Engineer: The target is an HTH arsR-type domain-containing protein from Bacteroidota: MKKKNTDIFGALADPNRRKILMLLSAGILSVSALAEQFEVSRPAISKHIKVLEENNLVTVTDQGRERLCELQQQGFLELYDWIKFYDAFWNEKFNNLENYLNKDL

The starting design is an 89-residue minibinder: SYFLEMVAEKLGKLGEFRSMEEDENDVVTFIFEVHGGELRAVVDLNERTLTIYYRPPNKPEERIDLDAKFPPLFFVDADELDILLSFLQ

Modelled complex:
Amino acid sequence: MKKKNTDIFGALADPNRRKILMLLSAGILSVSALAEQFEVSRPAISKHIKVLEENNLVTVTDQGRERLCELQQQGFLELYDWIKFYDAFWNEKFNNLENYLNKDL
Amino acid sequence: SYFLEMVAEKLGKLGEFRSMEEDENDVVTFIFEVHGGELRAVVDLNERTLTIYYRPPNKPEERIDLDAKFPPLFFVDADELDILLSFLQ
Repeated sequence: MKKKNTDIFGALADPNRRKILMLLSAGILSVSALAEQFEVSRPAISKHIKVLEENNLVTVTDQGRERLCELQQQGFLELYDWIKFYDAFWNEKFNNLENYLNKDL
Repeated sequence: SYFLEMVAEKLGKLGEFRSMEEDENDVVTFIFEVHGGELRAVVDLNERTLTIYYRPPNKPEERIDLDAKFPPLFFVDADELDILLSFLQ
């Protein structure tokens, strides 16, 4: 059993999870409504939702018998921060490559 | 993918794009002409690595290690990533 932490990249690696997020971008949907959009079982969709919730990408609210899913900003802020870090990191790598290649002029 | 687009953009500023090919093992190879030589950027999508090979004119090819892995987000294209990030206030 792993300690609690987020793995935003792992959460987004699965194309079904990315599609769930795209559907939720248009508004709140129940787990049942989401399951109708996929060729996988409702338990499989529930498992995907749990991964997204654990990574702060989705909030699940019980309203009666329905489980309503909504995007949560905190996970996307974390994703944005990682993207900014990697962009700066790779910019530096490519700048160093450019300098190396230009040394032979 | 986001990473592949970044690689193509950054290397395109260094030289002239020649080709991009993906083989059956999910290895994407970019070819650029840089200072009259051939730059070959090899992206292994399974190992999540980028390796640069450069052959200057009339010299042997050399391997330039960037000594870094890229994250699994290489599956997400730039348009999809922009949509996902659009929900930040």

How does it sit?

Analyst: Every structure and outcome here is predicted, not measured. The binder's first helix and sheet lie against the target's helical stretch from Trp90 to Leu101. A long binder loop runs past target Tyr86 and Phe9, and the second helix meets target Arg18, Met22 and Tyr80. The interface is mostly hydrophobic.

Engineer: If Phe3→Ser/Phe70→Leu/Phe87→Tyr/Gln89→Met were the only difference in the binder, would binding stay the same?

Analyst: No, it is predicted to increase, so this mutant becomes the parent sequence. In the second helix, Tyr87 gives up phenylalanine's contact with target Ser25, but hydrogen-bonds to the backbone of target Leu71 and packs against Gln72, Gln73 and Phe76. Ser3 in the first helix lets go of target Trp90, while loop residue Leu70 keeps that contact and binder Lys69 gains a backbone hydrogen bond to it. Terminal Met89 makes no lasting contact. The added hydroxyl plausibly helps, but the four substitutions share the credit.

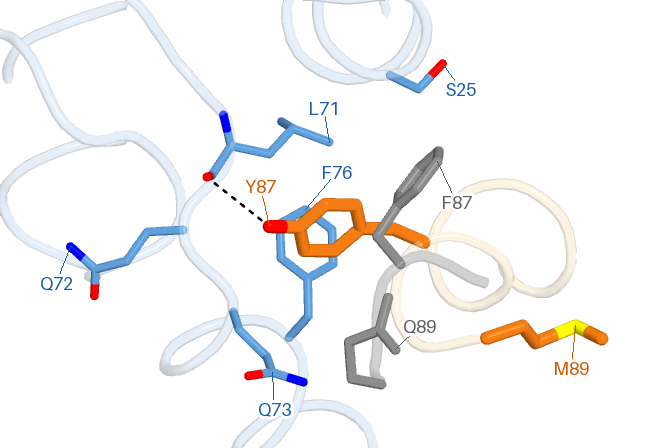
Phe87→Tyr/Gln89→Met near target Leu71, Gln73 and Phe76, with old side chains gray, new ones orange and target residues blue. In every panel, a dashed line is a polar contact in that particular model; the description keeps to bonds found in a majority of the models.

Engineer: Does Leu14→Met/Ala68→Glu/Phe75→Met/Tyr87→Glu loosen the hold on the target?

Analyst: Yes, the predicted hold is reduced. Glu87 touches only target Ser25, forfeiting the tyrosine's packing and hydrogen bond, and loop residue Met75 loses a backbone hydrogen bond to target Arg18. Met14 in the first helix adds target Phe94, and Glu68 in the loop adds target Lys93. Removing two aromatic rings may outweigh those gains.

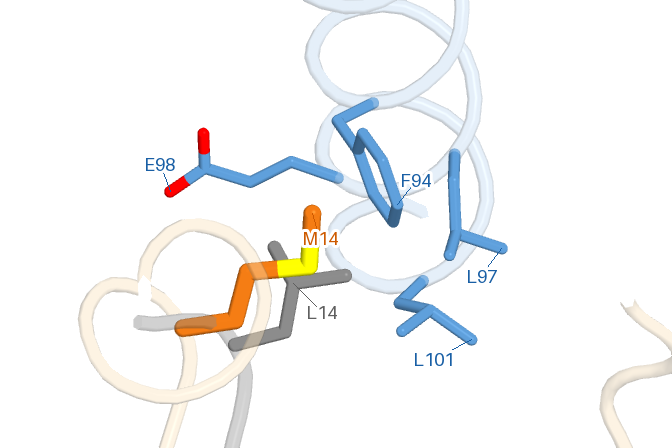
Leu14→Met beside target Phe94, Leu97 and Glu98.

Engineer: Would Leu50→Ile/Glu62→His/Asp67→Leu/Leu81→Phe bind more weakly than the parent sequence, or more strongly?

Analyst: Much more weakly, by prediction. In the sheet, Ile50 shifts from target Phe94 to Trp90, and His62 keeps a hydrogen bond to target Tyr100 but no longer packs against it. Loop position 67 still grazes target Lys93, and helix position 81 still meets target Ile83. Binder Ile52, Leu66 and Lys69 also lose contacts, suggesting a loosening with no single identifiable cause.

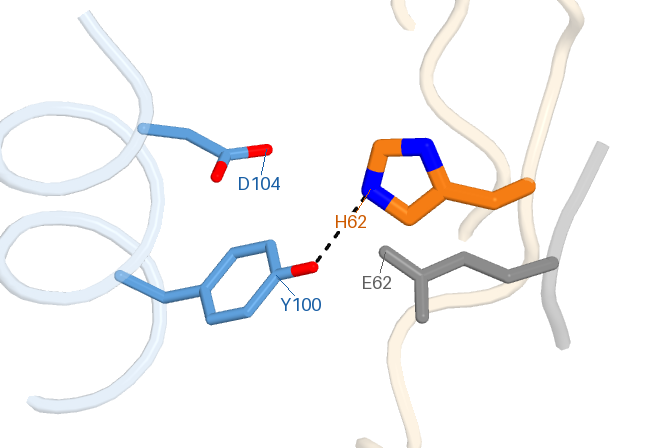
Glu62→His near target Tyr100 and Asp104.

Engineer: With Pro72→Tyr alone, would binding be unchanged?

Analyst: No, it is expected to decrease. The loop proline rests on target Phe9 and Tyr86, whereas tyrosine finds no stable partner. Binder Lys69 and Pro71 also lose target Trp90. Proline restricts the backbone, so it probably holds this loop in shape.

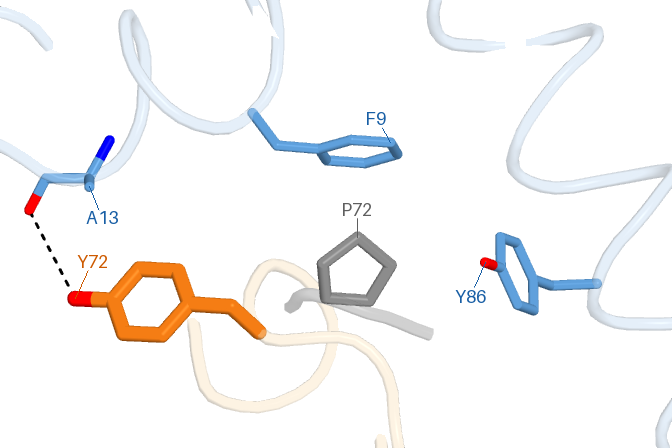
Pro72→Tyr near target Phe9, Ala13 and Tyr86.

Engineer: Does Val7→Ile/Ala68→Gly/Glu80→Asp/Leu85→Arg weaken the grip?

Analyst: Yes, greatly in the prediction, and no reliable pose emerges. In the parent sequence, Val7 in the first helix grazes target Phe94, and Ala68 sits on target Phe89 and Trp90. In the second helix, Glu80 forms a salt bridge with target Arg18, and Leu85 packs against target Leu79 and Tyr80. A charge in that hydrophobic patch could be costly, as could a floppier loop or a shorter acid.

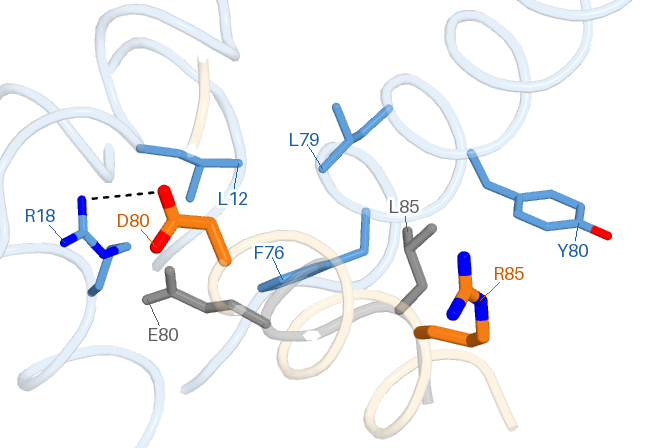
Glu80→Asp/Leu85→Arg near target Arg18, Leu79 and Tyr80.

Engineer: Would Ile64→Trp/Pro71→Trp/Val76→Lys/Glu80→Trp bind more weakly or more strongly?

Analyst: Far more weakly, the model suggests, with no trustworthy placement. The parent sequence has strand residue Ile64 on target Leu97 and Tyr100, loop residue Pro71 on target Tyr86 and Trp90, and both Val76 and Glu80 on target Arg18. Three tryptophans may be too bulky, and lysine could repel that arginine.

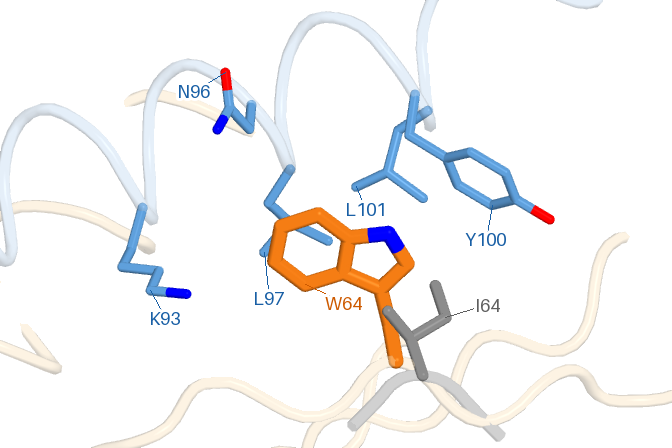
Ile64→Trp near target Leu97 and Tyr100, with the mutant overlaid on the parent sequence's pose.

Engineer: If Glu62→Leu were the only change, would binding stay the same?

Analyst: No, predicted binding decreases. This strand glutamate both hydrogen-bonds to target Tyr100 and packs against it, while leucine merely brushes it. The site seems to favor a side chain that can do both jobs.

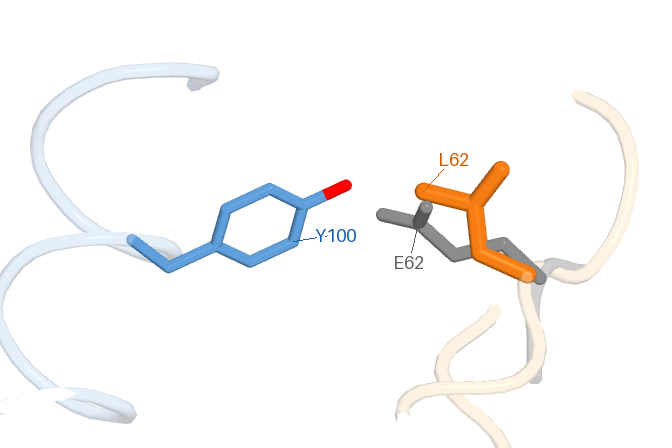
Glu62→Leu beside target Tyr100.

Engineer: Does Pro72→Thr reduce the hold?

Analyst: Yes, the modelled hold is reduced. Threonine loses target Tyr86 and only skims Phe9, while binder Leu66, Lys69 and Pro71 lose their contacts with target Trp90. A small replacement thus unsettles the loop much as a large one does, which points to proline's shape and rigidity.

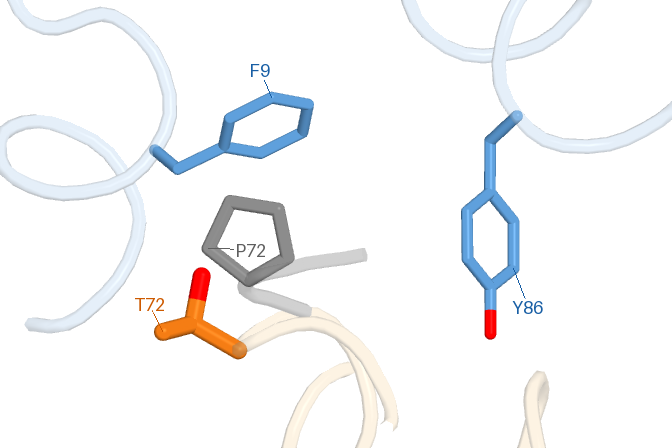
Pro72→Thr near target Phe9 and Tyr86.

Engineer: Would Leu11→Ile/Glu62→Ala/Leu73→Met/Phe75→Glu be a weaker binder or a stronger one?

Analyst: A much weaker one, as computed. Ile11 in the first helix keeps target Phe94, but Ala62 cannot reach target Tyr100. In the loop, Met73 keeps target Phe9 but drops Ile83, and Glu75 loses the backbone hydrogen bond to target Arg18. Binder Lys69, Pro71 and Pro72 lose contacts too, so the cost is probably shared.

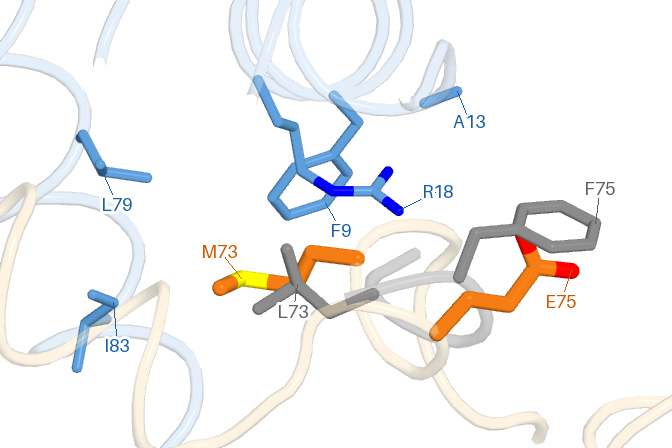
Leu73→Met/Phe75→Glu near target Phe9, Arg18 and Ile83.

Engineer: With only Leu39→Ile, would binding remain the same?

Analyst: Yes, it is predicted to stay about the same, and the parent sequence is kept. Either side chain at this strand position scarcely reaches target Leu101, so swapping similar hydrophobic residues seems to matter little.

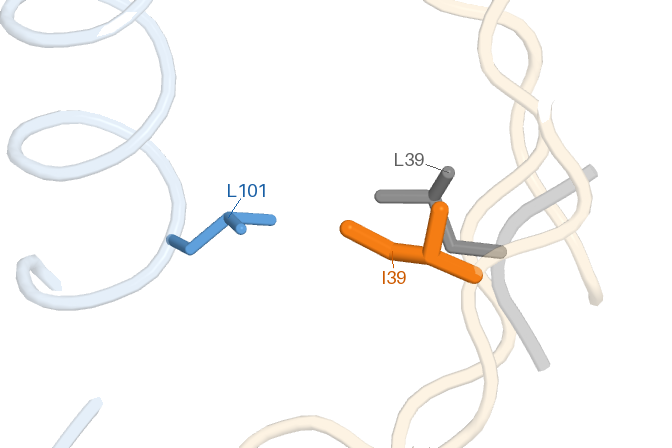
Leu39→Ile near target Leu101.

Engineer: Does Lys10→His/Leu14→Glu/Ala68→Glu/Leu85→Val loosen the hold?

Analyst: Yes, the expected hold is looser. In the first helix, His10 still touches target Asn91 and Phe94 but lacks lysine's hydrogen bond to Asn91. Glu14 loses target Leu97 and puts a negative charge beside target Glu98, a likely repulsion. Glu68 leaves target Phe89 and Trp90 for Lys93, while Val85 keeps leucine's partners. New hydrogen bonds from binder Tyr2 and Ser3 apparently do not compensate.

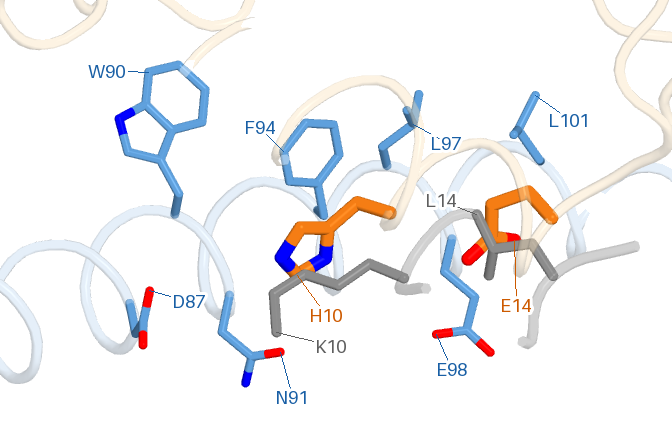
Lys10→His/Leu14→Glu near target Asn91, Phe94, Leu97 and Glu98.

Engineer: Would Leu81→Phe bind more weakly or more strongly?

Analyst: More weakly, by prediction. In the second helix, the ring keeps target Ile83 and adds Leu79, but binder Leu85, one turn along, loses target Tyr80. The extra bulk may displace a more useful contact.

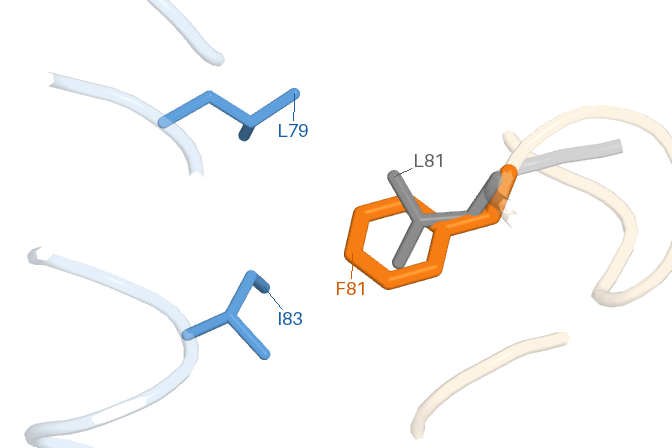
Leu81→Phe beside target Leu79 and Ile83.

Engineer: If Leu14→Met came by itself, would binding be unchanged?

Analyst: Yes, roughly unchanged in the model, so Leu14 stays. Methionine keeps target Leu97 and Glu98 and adds Phe94 without a clear benefit. Either hydrophobic side chain seems to serve, suggesting that the earlier mutant containing Met14 suffers from its other substitutions.

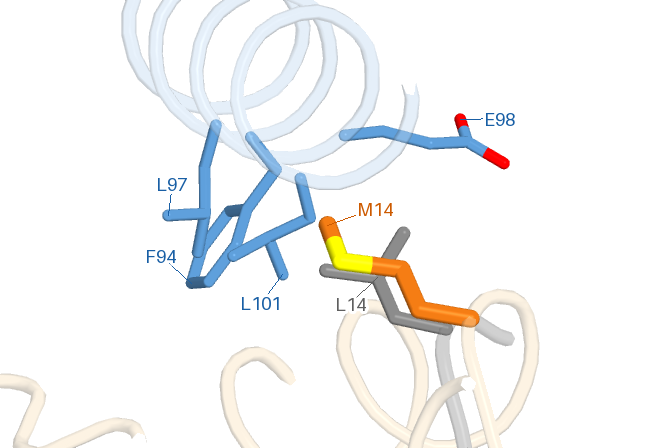
Leu14→Met alone, beside target Phe94, Leu97 and Glu98.

Engineer: Does Lys10→Arg weaken the grip?

Analyst: No, the predicted grip becomes much firmer, and this mutant is the new parent sequence. Arginine keeps the packing on target Phe94 and the hydrogen bond to Asn91, and adds one to Asn95. Its broad guanidinium group can bridge both asparagines, which probably explains the gain. The second helix also resettles: binder Leu84 gains target Leu12 and Tyr87 gains target Leu21 and Met22, while binder Glu80 loses its salt bridge to target Arg18.

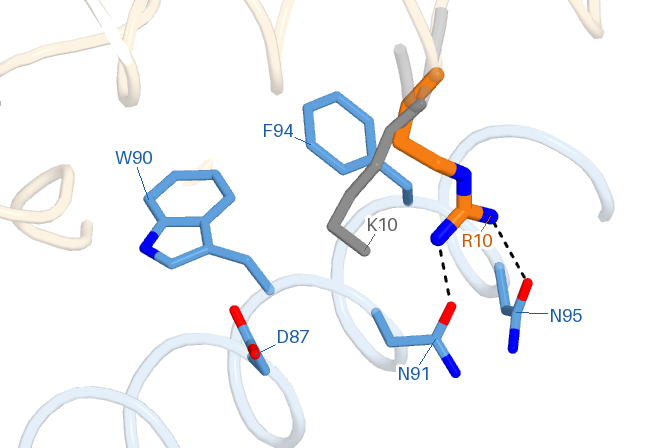
Lys10→Arg beside target Asn91, Phe94 and Asn95.

Engineer: Would Leu73→Ile bind more weakly than this parent sequence, or more strongly?

Analyst: Far more weakly, the prediction says. The loop leucine packs against target Phe9 and Ile83, and isoleucine holds neither. Binder Phe75 also loses target Phe9 and Leu12, and the return of Glu80's salt bridge does not make up the difference. Branching next to the backbone probably fits this spot poorly.

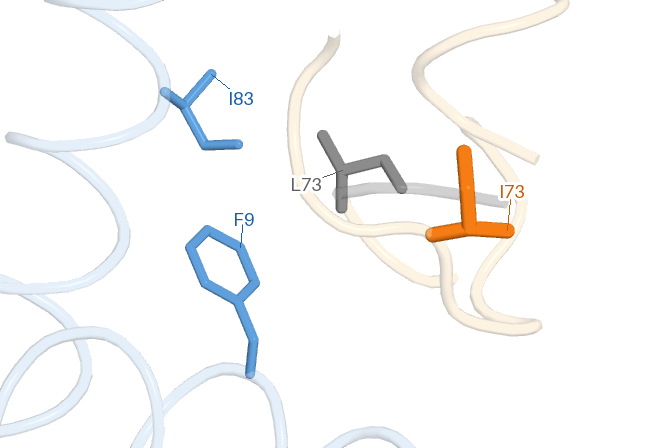
Leu73→Ile near target Phe9 and Ile83.

Engineer: With Arg10→Gln/Leu14→Asn/His35→Glu/Ile64→Trp, would binding stay the same?

Analyst: No, it is predicted to fall sharply, leaving no dependable pose. The mutant replaces the arginine bridging target Asn91 and Asn95, the loop histidine bonded to target Asn102, and two hydrophobic residues on target Leu97. Both mutants containing Trp64 lack a reliable pose, but neither isolates it.

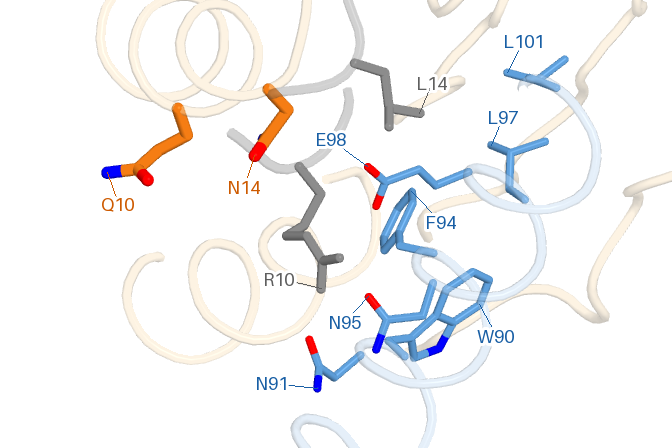
Arg10→Gln/Leu14→Asn near target Asn91, Asn95 and Leu97, with the mutant overlaid on the parent sequence's pose.

Engineer: Does Val7→Ile/His35→Asn/Leu70→Tyr/Pro72→Val reduce the hold?

Analyst: Yes, the computed hold is greatly reduced. Ile7 still grazes target Phe94. Asn35 keeps the hydrogen bond to target Asn102 and adds one to the backbone of target Leu101, but loses Leu105. Tyr70 leaves target Trp90 and only brushes Phe89, while Val72 trades target Phe9 and Tyr86 for Trp90. Binder Leu66 and Lys69 lose Trp90 too, so a rearranged loop is a plausible cause.

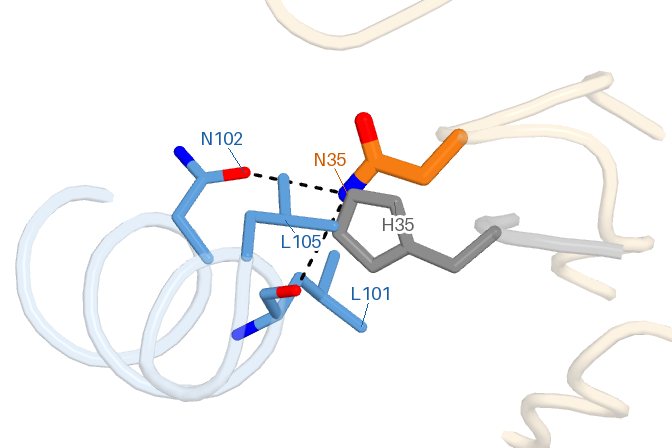
His35→Asn near target Leu101, Asn102 and Leu105.

Engineer: Would Asp67→Glu bind more weakly or more strongly?

Analyst: Much more weakly, as modelled. Both acids at this loop position only graze target Lys93, so the local contacts do not explain it. Farther away, binder Tyr87 loses target Met22 and a backbone hydrogen bond to target Gln73, while Glu80 regains its salt bridge.

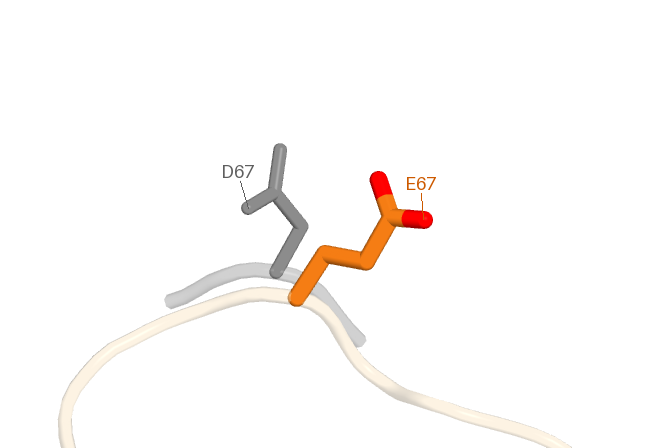
Asp67→Glu, with no target residue close enough to be drawn.

Engineer: Which design comes out best overall?

Analyst: The one carrying Phe3→Ser/Lys10→Arg/Phe70→Leu/Phe87→Tyr/Gln89→Met. It has a confidently modelled interface and is predicted to bind far better than the starting design.

Its sequence is: SYSLEMVAERLGKLGEFRSMEEDENDVVTFIFEVHGGELRAVVDLNERTLTIYYRPPNKPEERIDLDAKLPPLFFVDADELDILLSYLM

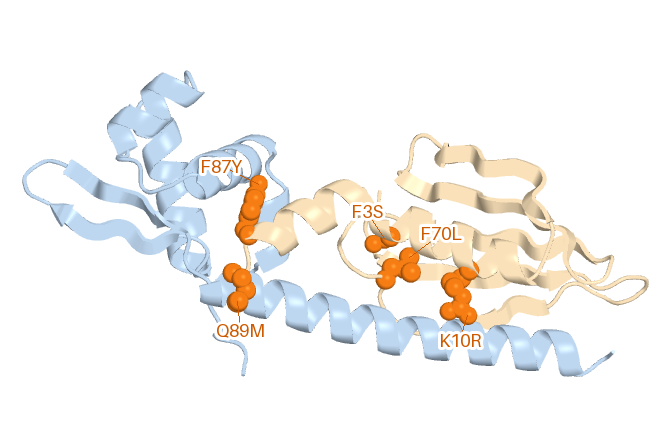
The final complex, with the target pale blue, the binder pale orange and the side chains that differ from the start as orange spheres.

Engineer: What does this target want from a binder?

Analyst: The predictions favor hydrophobic cover along target Trp90, Phe94 and Leu97, from binder Met6, Leu11, Leu50, Ile52, Ile64 and leucine or methionine at 14. Around it, they favor well-placed polar partners: Arg10 for target Asn91 and Asn95, and Glu62 for target Tyr100.

In the binder loop, they favor Pro72 and Leu73 against target Phe9, a backbone that lets Lys69 hydrogen-bond to target Trp90, and Asp67 for unclear reasons. In the second helix, they favor leucine at 81, with Leu85 and Leu88 on target Tyr80. Tyr87 offers both packing and hydrogen bonding, though its benefit is never isolated, while Glu80's salt bridge appears dispensable.

They disfavor replacing Pro72, isoleucine at 73 and extra bulk at 81. Less certainly, since these come only in groups, they disfavor tryptophan at 64 and charges at 14, 85 or 87. Even conservative substitutions can shift predicted binding greatly, so each needs judging by what happens to its neighbors as well.